Q: A phenylalanine juts from a helix of MraZ, a transcriptional regulator from Sutterellaceae. How does this nanobody sit against it?

Target: MFQGTTLITLDDKGRLALPKRARDEAAADGVIVAARHPDGCLVLYPPSAWAPKRDALLKLPFSARGFVRLVLGSAEELKVDRAGRVLIPAGLRELAGLEREAALVGWGDHFELWDRARLTAAEAQAVAQTVEDLDFTF

Starting nanobody: QWQLVESGGGLVQAGGSLRLSCTASGFTLSIFDVGWYRQTAGNEREWVAFIFSSGITIYADSVKGRFTISRDNAKNTVYLQMNSLKPEDTAVYYCAASRLFGQVYSWGQGTPVTVSS

In silico complex, binder last:
């Protein structure tokens, strides 16, 4: 089970070190799945946790197709090296605003990978969210 | 203890409106994505609407244009505004906290909605 927030850094090539439990989960297949989240982070799944999520996404109605494309269309299997590191591809780093300072946020069966500044902004926005949302002006 | 409580259900005439509320206790709802689902007797739960932590929303085809999901993070609450209700909208409505569609970390106990013709 993955929980809590771990502050990490990406190296100059865009690699990060996976927490031990994620390394252990990925060891059988040597891969972890990365995809976009609409909130502006990446999701990182062990393959065993990814398969049922992928299947559930494929069953969503047509009205959710933009969301499905964002998540499934961005999904990549990333190799985990012998040191337990994974390279985040440049395209995914650009979309997620990832530079050097990042955070892994645990969600039980997966992580979210955030740029630290984006995570701070997302938390501030979530606190400010009210019934006066995008559909209304007062 | 993590708990979600739905409220606002009841009996309404076809064409009418209801607003459902989903309030969290024991945890902060603002970091979760929240979905509304509904269930009729003998059937599986059907997804209705979904709101991400960012405020982005998606809807099932059957309710798009009639239902609006919104969130008030200061009140730790998510709403479902249901307009132009039809008898086929009759169900028990549930809210659920998740991150990314699929895994649910917490379910509410449900609030019944009956739409009479």
């Amino acid at each position: 089970m993955f929980q809590g927030t771990t502050l990490i850094t990406l190296d100059d090539k865009g690699r990060l070190a996976l927490p031990k439990r994620a390394r252990d989960e990925a060891a059988a297949d040597g891969v972890i799945v990365a995809a976009r989240h609409p909130d502006g982070c990446l999701v990182l799944y062990p393959p065993s946790a990814w398969a049922p999520k992928r299947d559930a996404l494929l069953k969503l109605p047509f009205s959710a197709r933009g969301f499905v494309r964002l998540v499934l269309g961005s999904a990549e299997e990333l190799k985990v090296d012998r040191a337990g590191r994974v390279l985040i591809p440049a395209g995914l780093r650009e979309l997620a605003g990832l530079e050097r300072e990042a955070a892994l946020v645990g969600w039980g069966d997966h992580f979210e990978l955030w740029d630290r500044a984006r995570l701070t902004a997302a938390e501030a926005q979530a606190v400010a969210q009210t019934v006066e949302d995008l559909d209304f002006t007062f | 203890q993590w708990q979600l409580v739905e409220s606002g259900g009841g009996l309404v005439q076809a064409g009418g409106s209801l607003r459902l509320s989903c309030t969290a206790s024991g945890f902060t709802l603002s970091i979760f994505d929240v979905g509304w689902y509904r269930q009729t007797a003998g059937n599986e739960r059907e997804w209705v609407a979904f709101i991400f932590s960012s405020g982005i929303t998606i809807y099932a085809d059957s309710v798009k244009g009639r239902f609006t999901i919104s969130r008030d993070n200061a009140k730790n609450t998510v709403y479902l505004q249901m307009n132009s209700l039809k008898p086929e909208d009759t169900a028990v409505y549930y809210c659920a906290a998740s991150r990314l569609f699929g895994q649910v970390y917490s379910w509410g106990q449900g609030t019944p909605v009956t739409v009479s013709s």

A: That residue, target Phe67, meets binder Phe52 and Ile58 from CDR2 and Leu100 and Phe101 from CDR3. Numbering is sequential along each chain, not an antibody scheme. All structures and binding effects here are computed, not measured. Each trial is compared with the parent sequence, the best design so far.

Q: What comes of mutating arginine 99 to methionine and phenylalanine 101 to methionine, in the binder's CDR3?

A: The variant ranks worse. In the parent sequence, Arg99 forms salt bridges with target Asp39 and Glu112, while Phe101 rests on target Leu60 and Phe67. Methionine supplies neither charge nor ring, but the variant cannot be placed reliably, so either loss might matter.

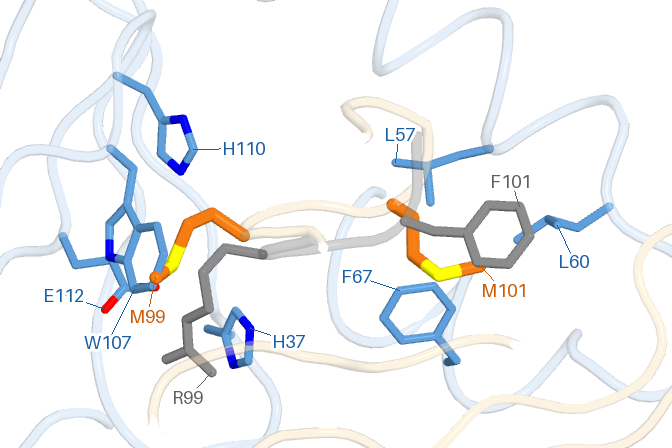
Arginine 99 to methionine and phenylalanine 101 to methionine, overlaid on the parent pose, with old side chains gray, new ones orange and target residues, including Phe67 and Glu112, blue. Only one of the repeated predictions is pictured each time, with dashes for its possible hydrogen bonds; the text goes by what most predictions agree on, which may be fewer bonds.

Q: And serine 53 to alanine in CDR2, with glutamine 103 to proline in CDR3?

A: Binding is predicted to be weaker. Ser53 only grazes target Asp39, Ala126 and Gln129, as Gln103 does target Lys53 and Asp109. Such light contacts explain little, though proline may distort the loop.

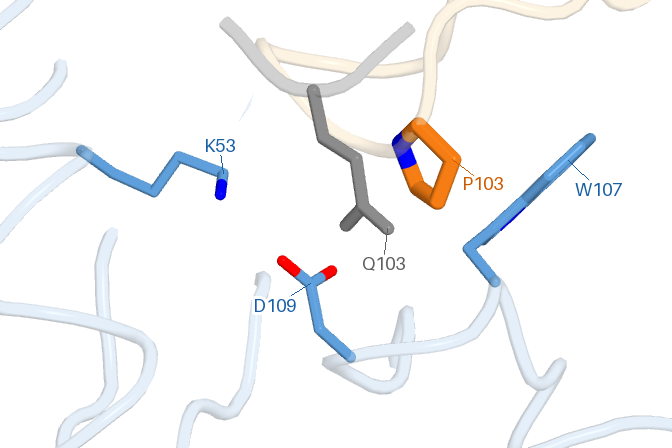
Glutamine 103 to proline, near target Lys53, Trp107 and Asp109.

Q: What about aspartate 33 to tyrosine in CDR1, with tyrosine 59 to serine in CDR2?

A: The pair is predicted to be damaging. Asp33 hydrogen-bonds to target His37, and the Tyr59 backbone to target Ser63. Serine could keep a backbone bond, so crowding at 33 is plausible, but no dependable pose supports this.

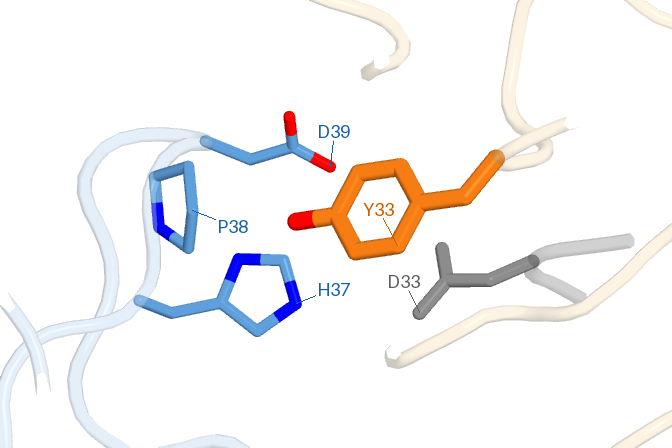
Aspartate 33 to tyrosine, beside target His37, Pro38 and Asp39.

Q: Aspartate 33 to serine, with arginine 99 to proline?

A: The modelled interaction gets weaker. The new contacts are uncertain, but proline cannot replace arginine's salt bridges, and serine may fall short of target His37.

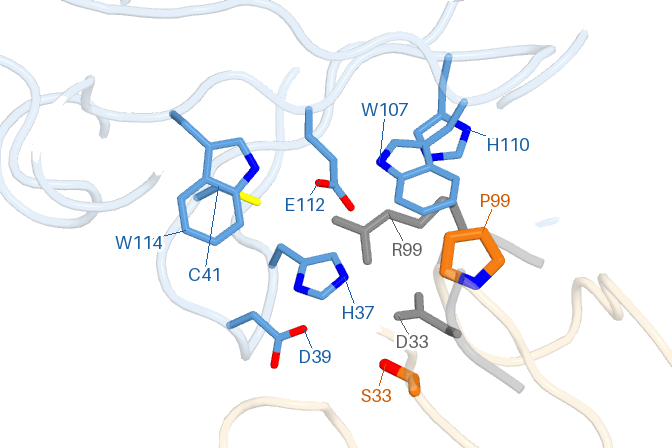
Arginine 99 to proline and aspartate 33 to serine, near target His37, Asp39 and Glu112.

Q: How do serine 53 to glutamate and arginine 99 to phenylalanine fare?

A: They are predicted to destabilize the complex. Together they remove a positive charge and add a negative one near target Asp39, probably a poor match for this acidic patch.

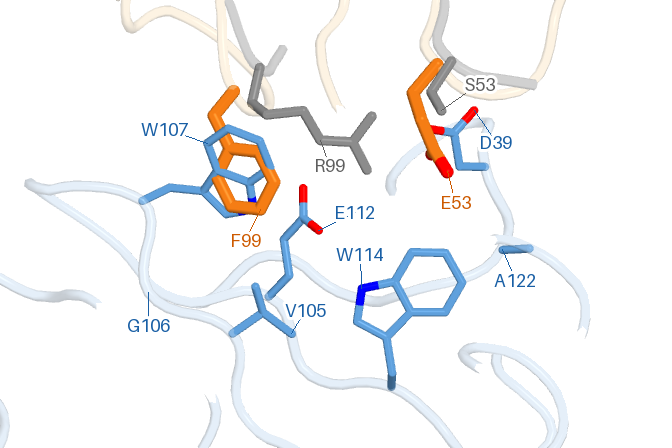
Arginine 99 to phenylalanine and serine 53 to glutamate, overlaid on the parent pose near target Asp39, Trp107 and Glu112.

Q: And serine 54 to aspartate in CDR2, with phenylalanine 101 to tyrosine?

A: This trial ranks worse, with no clear placement. Ser54 hydrogen-bonds to target Asp39, which aspartate may repel. Tyrosine also brings a hydroxyl to a hydrophobic contact, so either mutation could be responsible.

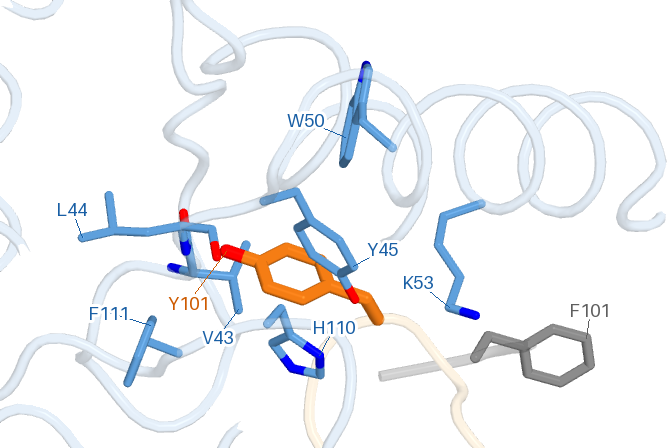
Phenylalanine 101 to tyrosine, overlaid on the parent pose with target Tyr45, Trp50 and Lys53.

Q: What of isoleucine 58 to arginine, with tyrosine 105 to asparagine in CDR3?

A: The variant is predicted to bind more weakly. Ile58 lies against target Phe67, while Tyr105 leans on target Trp107 and hydrogen-bonds to its backbone. The polar replacements probably cover those rings less well.

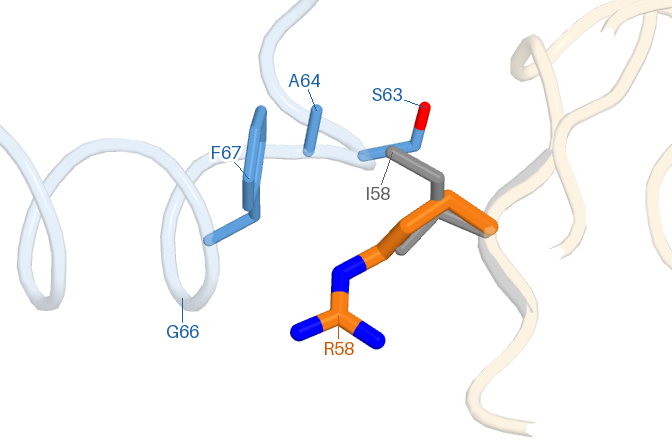
Isoleucine 58 to arginine, overlaid on the parent pose near target Ser63 and Phe67.

Q: Glycine 55 to arginine in CDR2, with arginine 99 to tyrosine?

A: These are predicted to be damaging. Gly55 merely brushes target Gln129, and an arginine there apparently cannot make up for the salt bridges given up at 99.

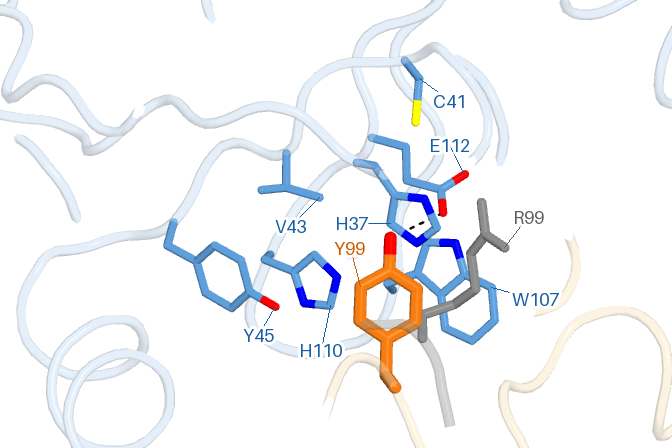
Arginine 99 to tyrosine, among target His37, Trp107 and Glu112.

Q: What about isoleucine 58 to methionine and phenylalanine 101 to tryptophan?

A: This variant is predicted to bind more tightly and becomes the parent sequence. Met58 keeps the contact with target Phe67. Trp101 retains target Leu60 and Phe67, reaches Ala56 and Leu57, and adds a backbone hydrogen bond to Lys53. Broader hydrophobic coverage may help, though neither mutation is tested alone.

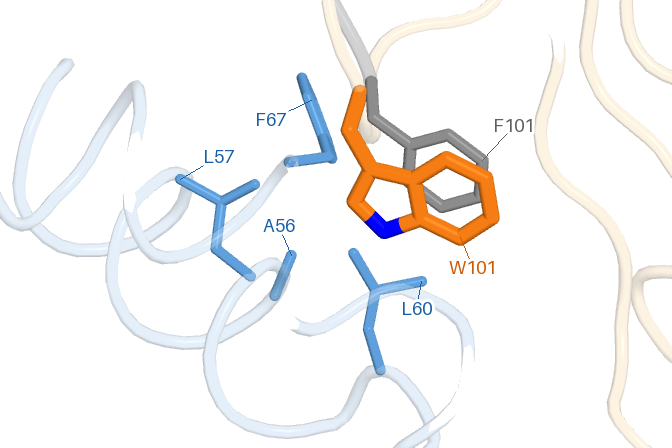
Phenylalanine 101 to tryptophan, with target Ala56, Leu57, Leu60 and Phe67.

Q: And tyrosine 59 to leucine, with glycine 102 to arginine in CDR3?

A: The modelled interaction gets much weaker, and the pose becomes unreliable. Gly102 sits just within reach of target Lys53, where arginine could bring crowding and repulsion. Leucine might also disturb the backbone bond to target Ser63.

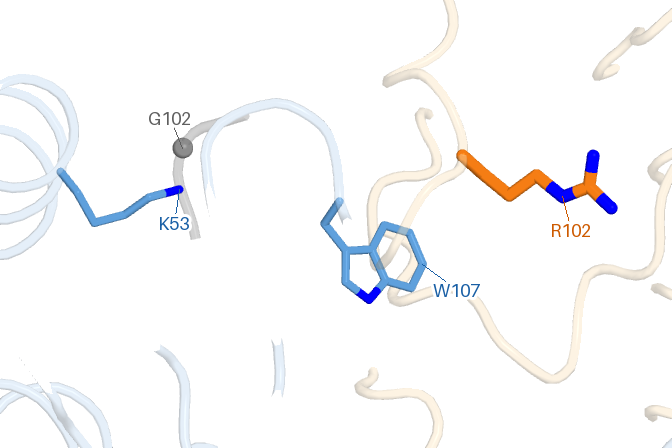
Glycine 102 to arginine, overlaid on the parent pose near target Lys53 and Trp107.

Q: Serine 53 to threonine, with serine 54 to methionine?

A: The pair ranks worse. Thr53 gains a hydrogen bond to target Asp39, but Met54 only touches that residue, losing serine's bond. Binder Arg99 also slips off target His37. The losses seem to outweigh the gain.

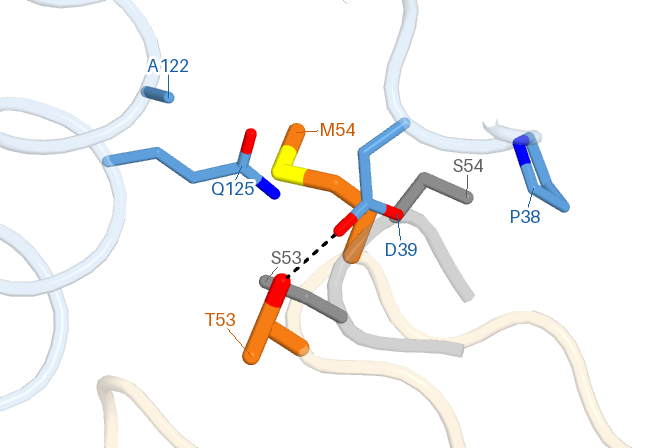
Serine 54 to methionine and serine 53 to threonine, near target Pro38, Asp39 and Gln125.

Q: How do serine 30 to alanine in CDR1 and leucine 100 to phenylalanine fare?

A: Together they are predicted to stabilize the complex, and both carry forward. Ala30 settles against target Ala126, which serine only skims. Phe100 keeps leucine's contacts with target His37, Val43, Tyr45, Lys53, Phe67 and Val71 and adds Pro38, perhaps filling this largely hydrophobic pocket better. Meanwhile, binder Arg99 loses its packing against target His37, and binder Trp101 against target Ala56.

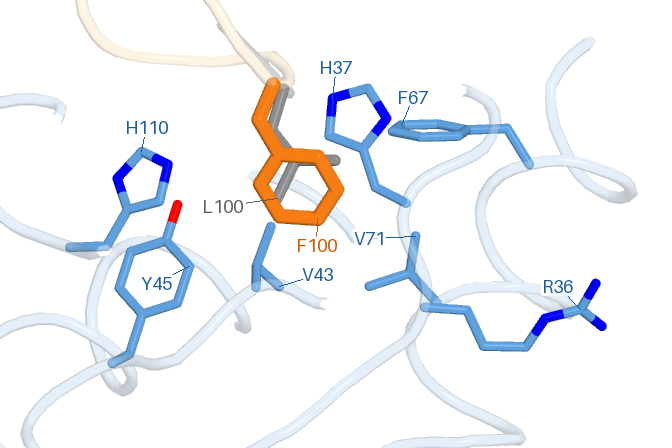
Leucine 100 to phenylalanine, among target His37, Val43, Tyr45, Phe67 and Val71.

Q: What of alanine 30 to methionine, with arginine 99 to tyrosine?

A: Predicted binding is far weaker, without a trustworthy pose. Tyrosine cannot form salt bridges with target Asp39 and Glu112, and methionine may be too large beside target Ala126.

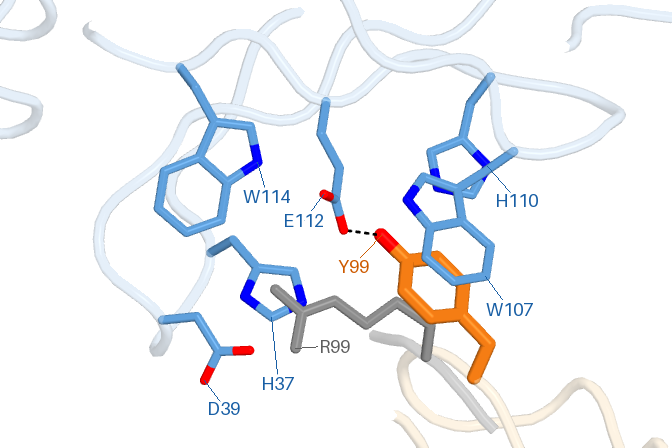
Arginine 99 to tyrosine, near target Asp39, Trp107 and Glu112.

Q: And alanine 30 to glycine, with tryptophan 101 to phenylalanine?

A: The combination is predicted to be advantageous and becomes the parent sequence. Gly30 hardly reaches target Ala126, while Phe101 keeps tryptophan's contacts with target Lys53, Leu60 and Phe67. The pose shifts: binder Ile31 and framework Asn73 now rest on target Ala126, and Asn73 hydrogen-bonds to the backbone of target Gln125. Smaller residues may permit this reseating, though their separate effects are unknown.

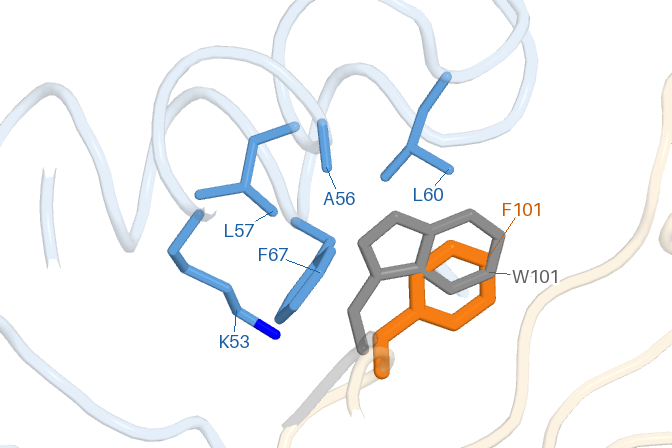
Tryptophan 101 to phenylalanine, with target Lys53, Leu60 and Phe67.

Q: Aspartate 33 to asparagine, with serine 53 to lysine?

A: This ranks far worse. Asp33 lies close to the like-charged target Asp39, and Ser53 lightly touches target Asp39 and Gln125, so both mutations look electrostatically reasonable. The old contacts do not explain the result, and the new ones are unresolved.

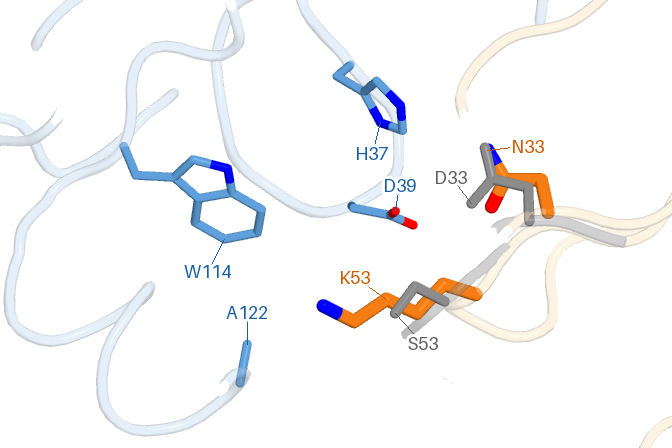
Aspartate 33 to asparagine and serine 53 to lysine, near target His37, Asp39 and Trp114.

Q: What about glycine 30 to tryptophan and arginine 99 to asparagine?

A: They are predicted to destabilize the complex severely. Asparagine lacks the charge and reach of Arg99, and tryptophan may crowd target Ala126, although no firm pose shows this.

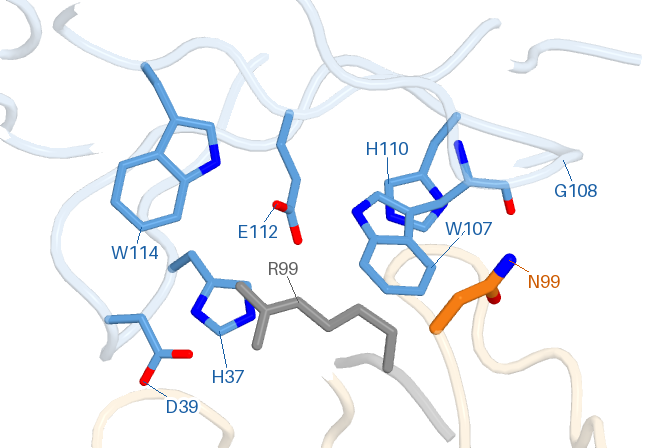
Arginine 99 to asparagine, overlaid on the parent pose near target Asp39, Trp107 and Glu112.

Q: Which design ranks best overall?

A: This one: QWQLVESGGGLVQAGGSLRLSCTASGFTLGIFDVGWYRQTAGNEREWVAFIFSSGITMYADSVKGRFTISRDNAKNTVYLQMNSLKPEDTAVYYCAASRFFGQVYSWGQGTPVTVSS

It carries serine 30 to glycine, isoleucine 58 to methionine and leucine 100 to phenylalanine. It ranks far better than the start, with moderate confidence in its predicted interface.

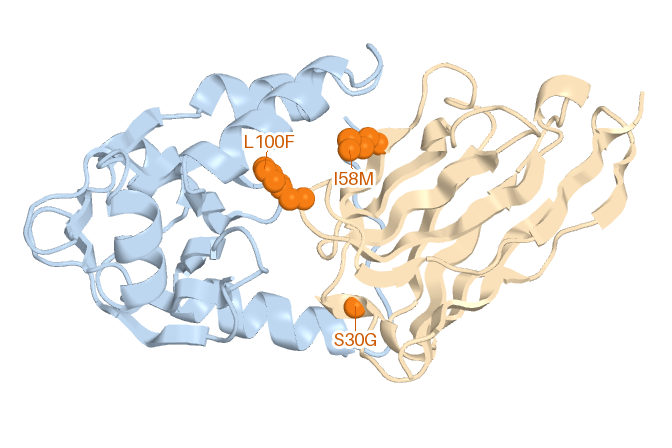
The final complex, with the target pale blue, the binder pale orange and side chains that differ from the start as orange spheres.

Q: So what does this target want from a binder?

A: The predictions favor hydrophobic side chains around target Phe67: binder Phe52, Met58 and Phe101, with Phe100 in the neighboring pocket. They also favor Arg99 bridging target Asp39 and Glu112, a small hydrogen-bonding serine at 54, and aromatic Phe32 and Tyr105 against target Trp107. Binder Tyr59 and Asp61 supply hydrogen bonds to target Ser63.

They favor keeping binder positions 30, 53 and 102 small, and avoiding loss of the charge at 99, extra acids near target Asp39 or arginine at 58. Every variant lacking Arg99 ranks worse, but all mutations come in pairs, so each single-position preference remains an inference.